Client: The site on this ArsR family transcriptional regulator, from an unclassified Geomicrobium, mixes greasy helical side chains with charges of both signs and polar loops. How does a nanobody satisfy them all?

The target is: MNPTAVFKALADDTRRQMIEMLRERNHSAGEFAAVFNMSKPSITNHLNILHGANLVYREKKGQYVIYSLNMTLLQEAMLWLQKMSKGDEQ

The starting nanobody is: QVQLVESGGGLVQAGASLRLSCAASGSISDDDSFVMGWYRQAPGKQRELVAAILNPIGFINYADSVKGRFTISRDRAKNMVYLQMNSLKPEDTAVYYCNFIRFGEEEDEESWGQGTQVTVSS

Consultant: That depends on how each side chain suits its surroundings. The structures and outcomes here are model predictions, so experiments could disagree. Numbering runs sequentially along each chain, with no antibody scheme. Every edit is to the binder, and each mutant is compared with the baseline, the best design so far.

Client: Tighter or looser binding after E107G, in CDR3?

Consultant: Neither, really, by prediction. Glutamate and glycine alike only graze target Q63 and Y64, so this side chain seems to contribute little. Binder E106 loses a backbone hydrogen bond to Q63 at no evident cost. The baseline stays.

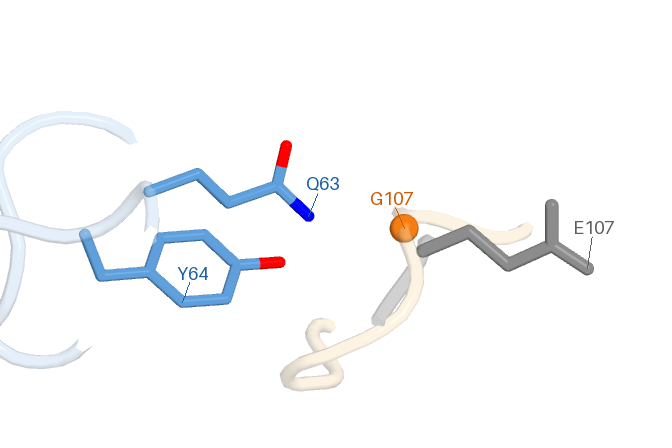
E107G near target Q63 and Y64, with the old side chain in gray, the new in orange and target residues in blue. These views use one predicted model apiece and draw its polar contacts as dashes; the discussion ignores those that don't recur across predictions.

Client: Explain briefly how S33R, in CDR1, changes binding.

Consultant: It boosts predicted binding. Serine hydrogen-bonds to target R25 and E31. Arginine forms a salt bridge with E31, packs against it and hydrogen-bonds to target N26, backbone included, which apparently outweighs lying near the positive R25. CDR3 also shifts: G104 and D108 lose hydrogen bonds to target Y64, while binder E105 packs there and gains a backbone bond with target Q63. S33R joins the baseline.

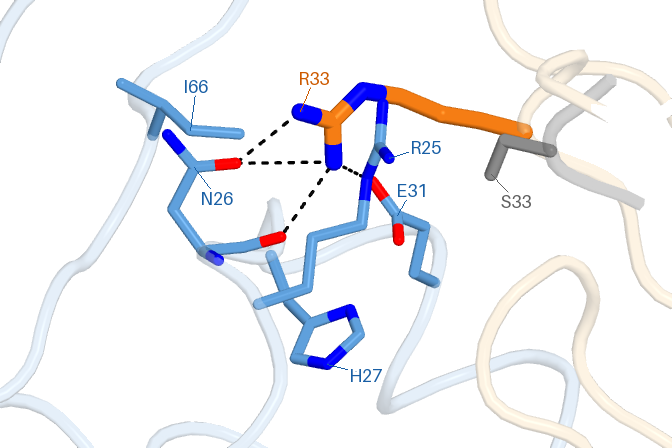
S33R with target R25, N26 and E31.

Client: Would E106V, in CDR3, strengthen the grip?

Consultant: No, the modelled grip weakens. Glutamate hardly meets target Q63; with valine, the backbone hydrogen-bonds to it, but binder E105 loses its own backbone bond there. That exchange doesn't clearly explain the decline. E106 stays.

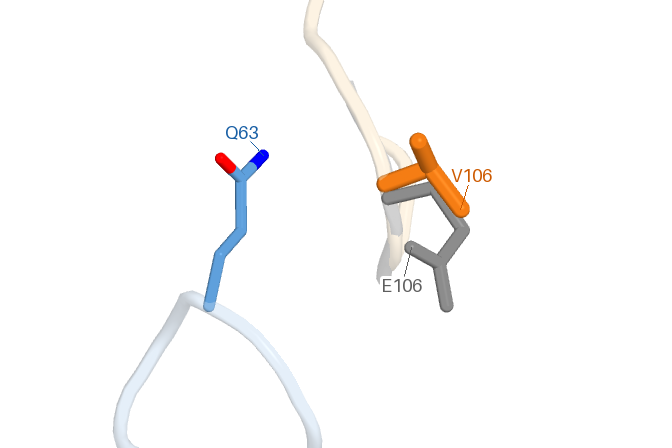
E106V beside target Q63.

Client: Tighter or looser after N61Q, in CDR2?

Consultant: Far looser, as predicted. Asparagine hydrogen-bonds to the backbone of target V35 and packs against V35 and F36. Glutamine offers the same amide one carbon farther out, yet yields no reliable pose. Reach probably matters here, and N61 remains.

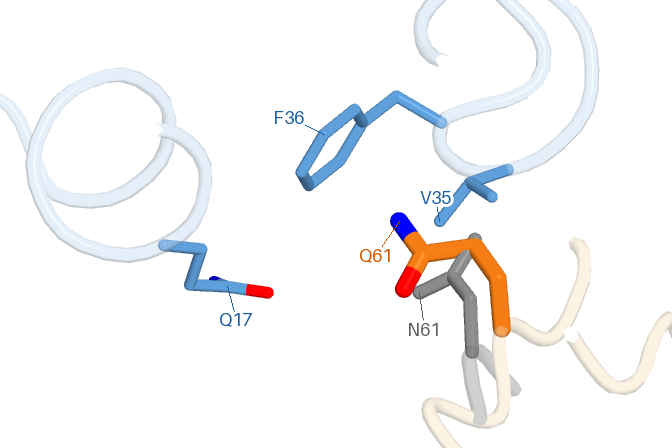
N61Q with target Q17, V35 and F36.

Client: What does E105R, in CDR3, do to binding?

Consultant: It leaves computed binding about as is. Glutamate packs on target Y64 and shares a backbone hydrogen bond with Q63. Arginine keeps the Y64 contact, loses that bond and packs against target K61 despite their like charges. A negative charge seems dispensable here, but the baseline keeps E105.

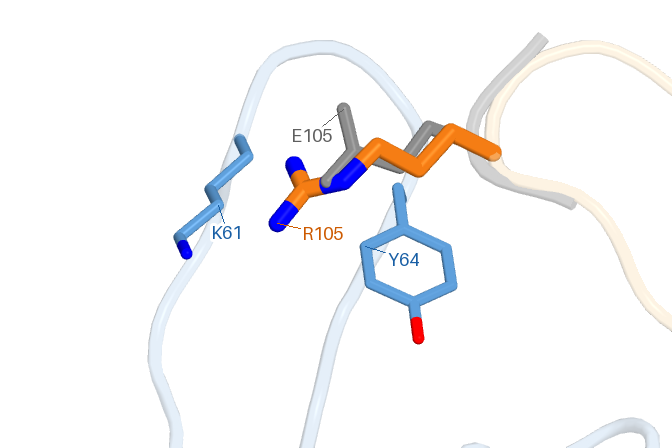
E105R with target K61 and Y64.

Client: Would I57M, in CDR2, strengthen the grip?

Consultant: No, the predicted grip is much weaker. Isoleucine nestles against target M21, E24, R25 and H27, whereas the methionine mutant cannot be placed with confidence. Both are hydrophobic, so the compact, branched shape may be what counts. I57 stays.

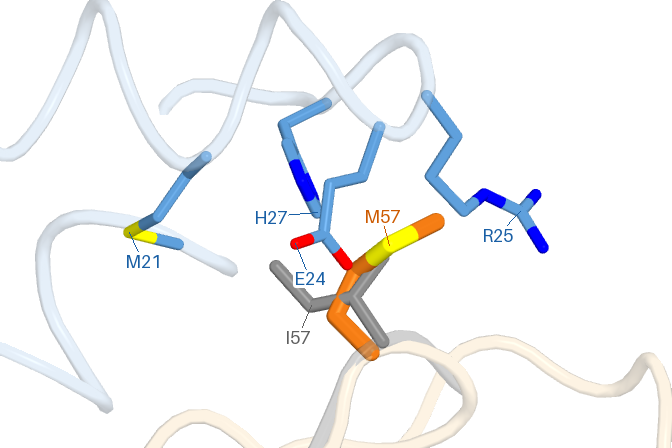
I57M among target M21, E24, R25 and H27.

Client: Tighter or looser after I101Q, in CDR3?

Consultant: Tighter, in the model. Either residue only brushes target A34, so direct contact doesn't explain it. Elsewhere, the backbone of binder D31 gains a hydrogen bond to target R25, and binder I57 stops packing on R25. The benefit may be indirect. The baseline now carries S33R/I101Q.

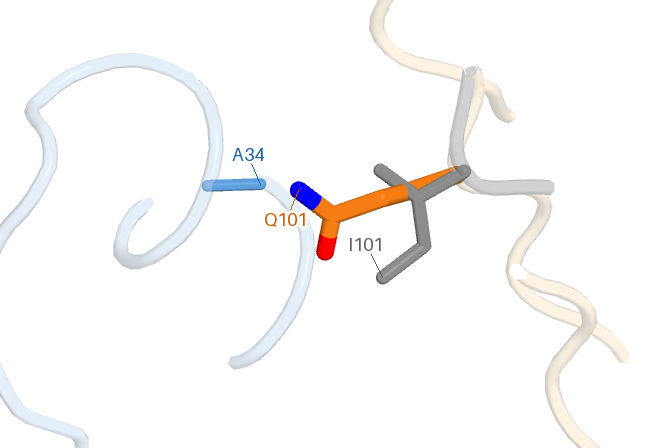
I101Q near target A34.

Client: How does D108P, in CDR3, change binding?

Consultant: It sharply erodes predicted binding. In this baseline the aspartate hydrogen-bonds to target Q63, while proline makes no lasting contact. Binder Y39 gains packing on target N37, but the binder's D31 bond to target R25 and its E105 packing on target Y64 both go. The edit is dropped.

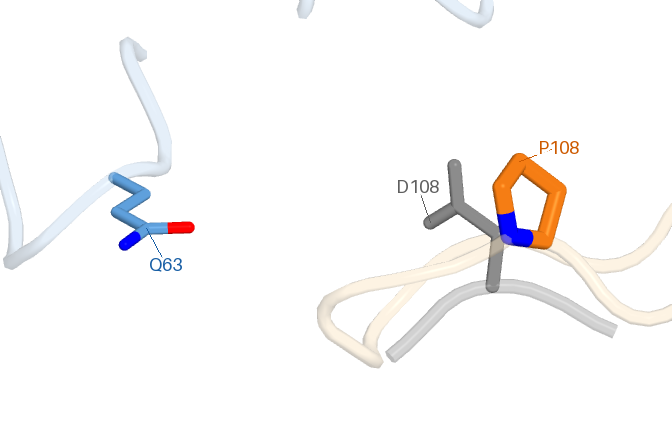
D108P beside target Q63.

Client: Would D108L strengthen the grip?

Consultant: No, the computed grip weakens greatly. Leucine gives up the bond to target Q63 and scarcely reaches Y64. The same binder D31 and E105 contacts disappear, as does binder L54's packing on target E31. Since leucine and proline both suffer, the missing polar group is a likelier cause than proline's rigidity alone. D108 stays.

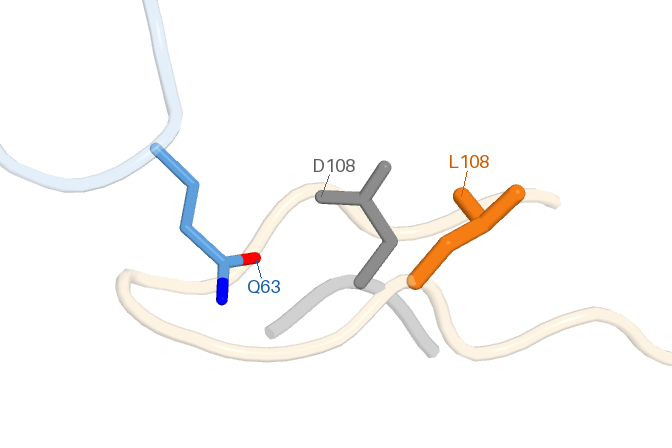
D108L beside target Q63.

Client: Tighter or looser after the reversion R33S?

Consultant: Much looser, by prediction. Serine manages a hydrogen bond to target E31 but forfeits the salt bridge, the bonds to N26 and the packing on R25 and E31. Other contacts reshuffle, with gains for binder Y39, I57 and G104 and losses for D31, L54 and N61. Arginine evidently still matters alongside Q101, and it stays.

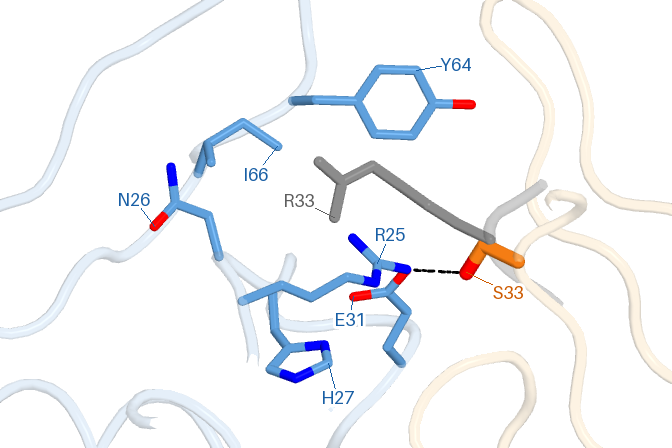
R33S with target R25, N26 and E31.

Client: What does G104T, in CDR3, do?

Consultant: It improves modelled binding. Glycine and threonine make the same backbone hydrogen bond to target Q63, so the contacts offer no explanation. Threonine restricts the backbone more and might steady the loop. The baseline becomes S33R/I101Q/G104T.

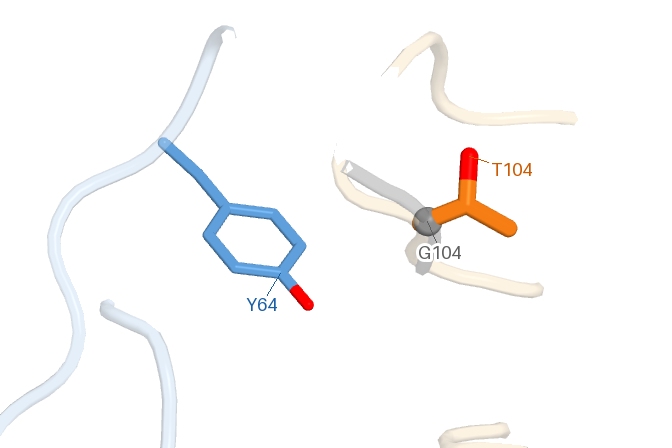
G104T near target Y64.

Client: Would F59H, in CDR2, strengthen the grip?

Consultant: No, it is predicted to weaken it greatly. Phenylalanine spans target Q17, M21, V35 and F36. Histidine still packs on Q17 and M21, and adds a hydrogen bond to Q17, but loses V35 and F36. That bond seems poor compensation for leaving a greasy patch less covered. F59 stays.

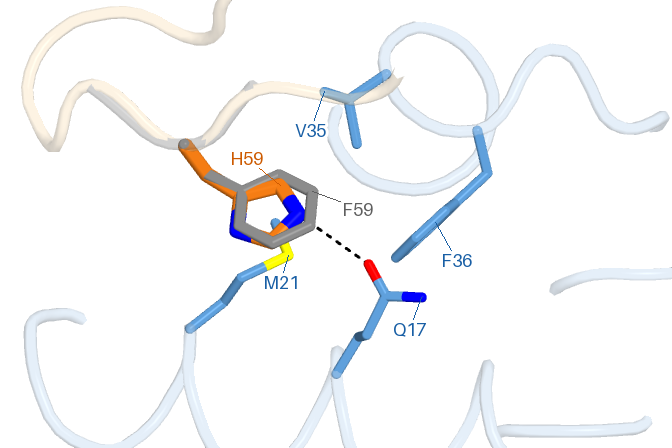
F59H with target Q17, M21, V35 and F36.

Client: Tighter or looser after A52F, in CDR2?

Consultant: Far looser, the model says. Alanine's methyl group rests against target V35, and with phenylalanine no dependable pose emerges. There is probably no room for a ring, so A52 is kept.

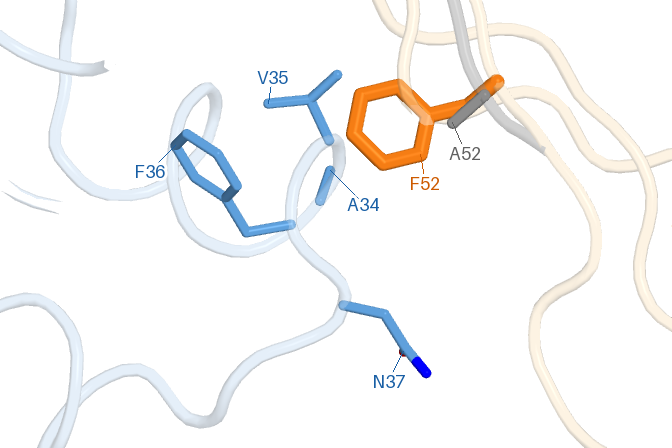
A52F laid onto the earlier design's pose, with target A34, V35, F36 and N37.

Client: How does L54Q, in CDR2, affect binding?

Consultant: It badly erodes computed binding. Leucine packs against target E31 and V35; glutamine trades both contacts for a hydrogen bond to E31. Binder Y39 and Q101 pick up packing on target N37 and A34 respectively, but nonpolar cover for target V35 appears to be worth more. L54 stays.

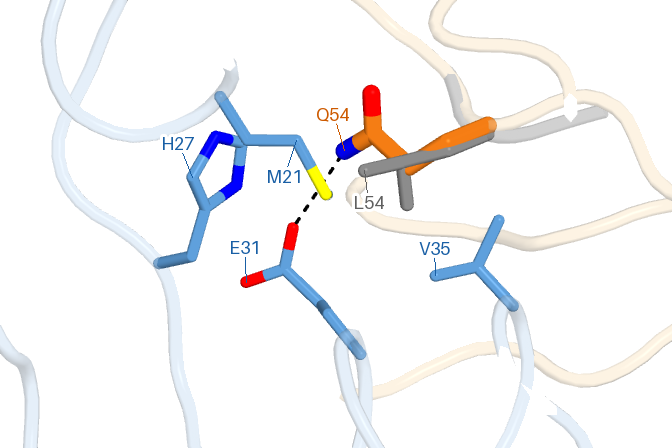
L54Q with target E31 and V35.

Client: Would F103H, in CDR3, strengthen the grip?

Consultant: No, the expected grip is far weaker. Phenylalanine lies across target G30, E31 and A34, while histidine keeps only G30. Binder R33 and L54 also stop packing on E31, and binder I57 shifts from target H27 to R25. New contacts between binder Y39 and target N37 don't make up for it. This helix face seems to suit the larger, nonpolar ring, and F103 remains.

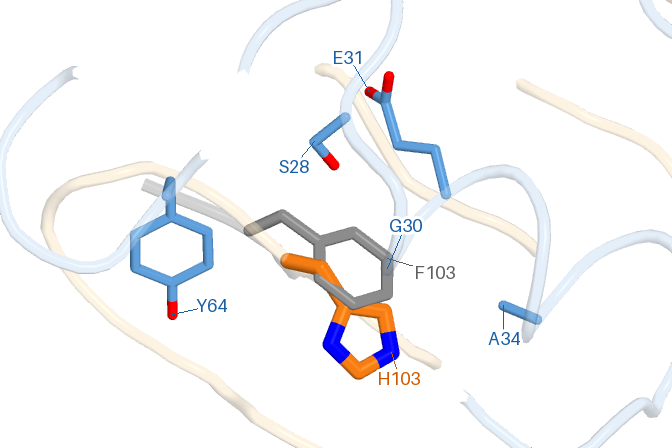
F103H with target G30, E31 and A34.

Client: Tighter or looser after E105F?

Consultant: Much looser, as modelled. Phenylalanine packs on target K61 and Y64, as glutamate does in this baseline, but the backbone bond to Q63 goes. Arginine lost that bond harmlessly in an earlier baseline, so the wider damage may matter more: binder T104 and D108 also let go of Q63, and binder L54 leaves target E31. E105 stays.

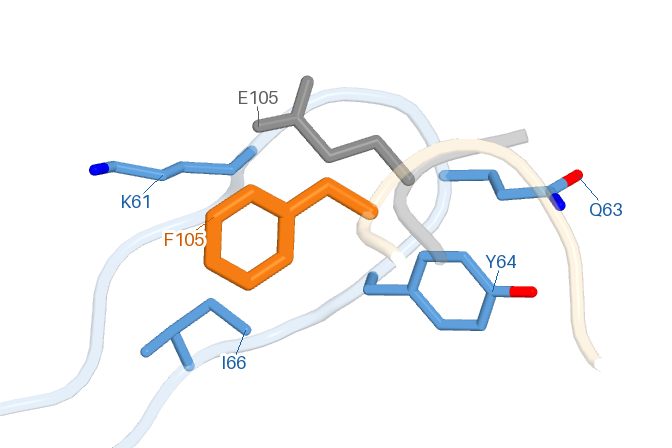
E105F with target K61, Q63 and Y64.

Client: What does F59I do to binding?

Consultant: It severely erodes predicted binding. Phenylalanine's contacts with target Q17, M21, V35 and F36 give way to a pose too uncertain to read. Taken with histidine, this suggests that neither a ring nor greasiness suffices alone, and that the patch suits a broad side chain with both. F59 is kept.

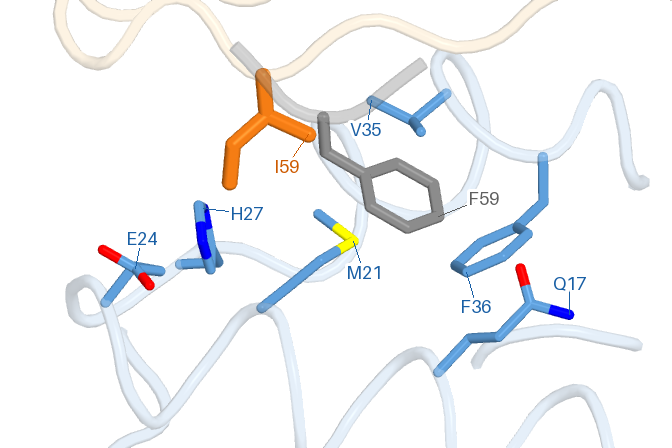
F59I with target Q17, M21, V35 and F36.

Client: Would N61Y strengthen the grip?

Consultant: No, the computed grip falls steeply. Asparagine's bond to the backbone of target V35 and its packing on V35 and F36 are replaced by no trustworthy pose. Tyrosine and glutamine are both larger, which points to a snug space suited to a short polar group. N61 stays.

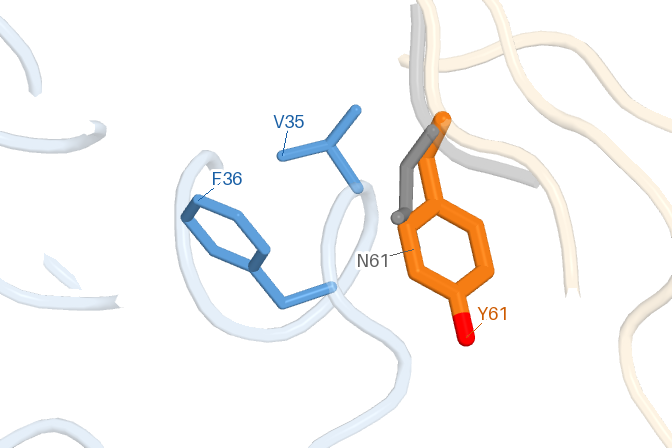
N61Y laid onto the earlier design's pose, with target V35 and F36.

Client: Tighter or looser after I57N?

Consultant: Looser, by prediction. Isoleucine here packs on target M21, E24 and H27. Asparagine keeps E24 and hydrogen-bonds to H27 but loses M21, and binder L54 comes off target V35. With the methionine result, this suggests that both shape and nonpolar character count. I57 stays.

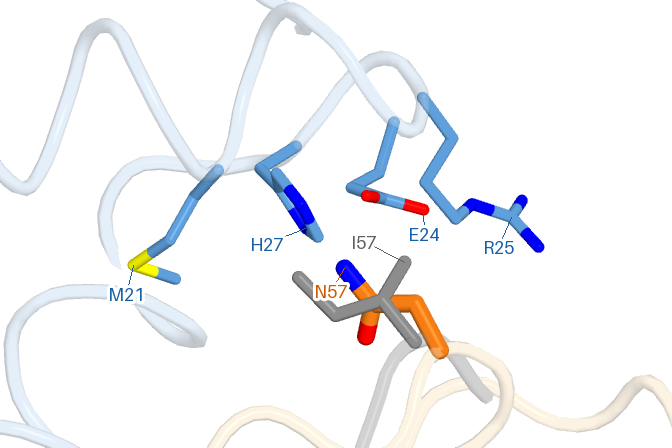
I57N with target M21, E24 and H27.

Client: Which design comes out best overall?

Consultant: S33R/I101Q/G104T, which is predicted to bind far better than the start and has a confidently modelled interface.

Its sequence is: QVQLVESGGGLVQAGASLRLSCAASGSISDDDRFVMGWYRQAPGKQRELVAAILNPIGFINYADSVKGRFTISRDRAKNMVYLQMNSLKPEDTAVYYCNFQRFTEEEDEESWGQGTQVTVSS

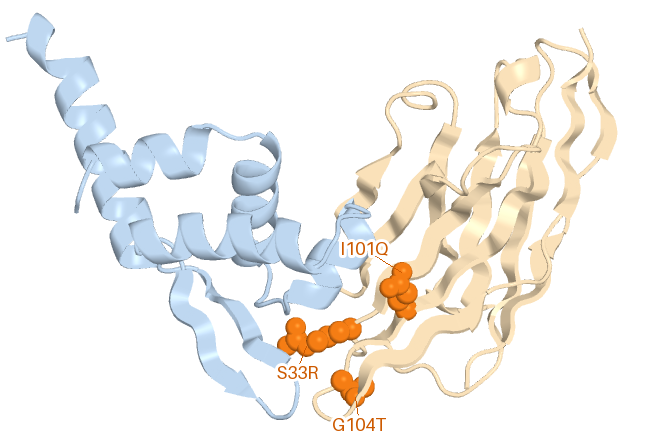
The final complex, target in pale blue and binder in pale orange, with side chains that differ from the start as orange spheres.

Client: So what does this target want from a binder?

Consultant: The predictions favor closely fitted cover for the helical patch around target M21, V35 and F36. On the binder, that means a broad nonpolar ring at F59, branched hydrophobic side chains at L54 and I57, a small one at A52, and the short amide of N61 to reach the target's backbone. Binder F103 supplies another nonpolar ring over target G30, E31 and A34. Binder V35, L49 and P56 also make contact, though no edit tests them.

At the polar edges, the predictions favor arginine at binder position 33, pairing with target E31 and N26, and a CDR3 that holds target Q63 through D108 and the backbones of T104 and E105. They also prefer binder Q101, T104 and E106, for reasons the contacts leave unclear, while position 107 tolerates glycine and 105 tolerates arginine.

They argue against extra bulk at binder positions 52 and 61, phenylalanine at 105 and nonpolar replacements for D108. At 54, 57 and 59, they disfavor trading nonpolar packing for a new hydrogen bond, and at 57 and 59 even the hydrophobic substitutes tried fare poorly.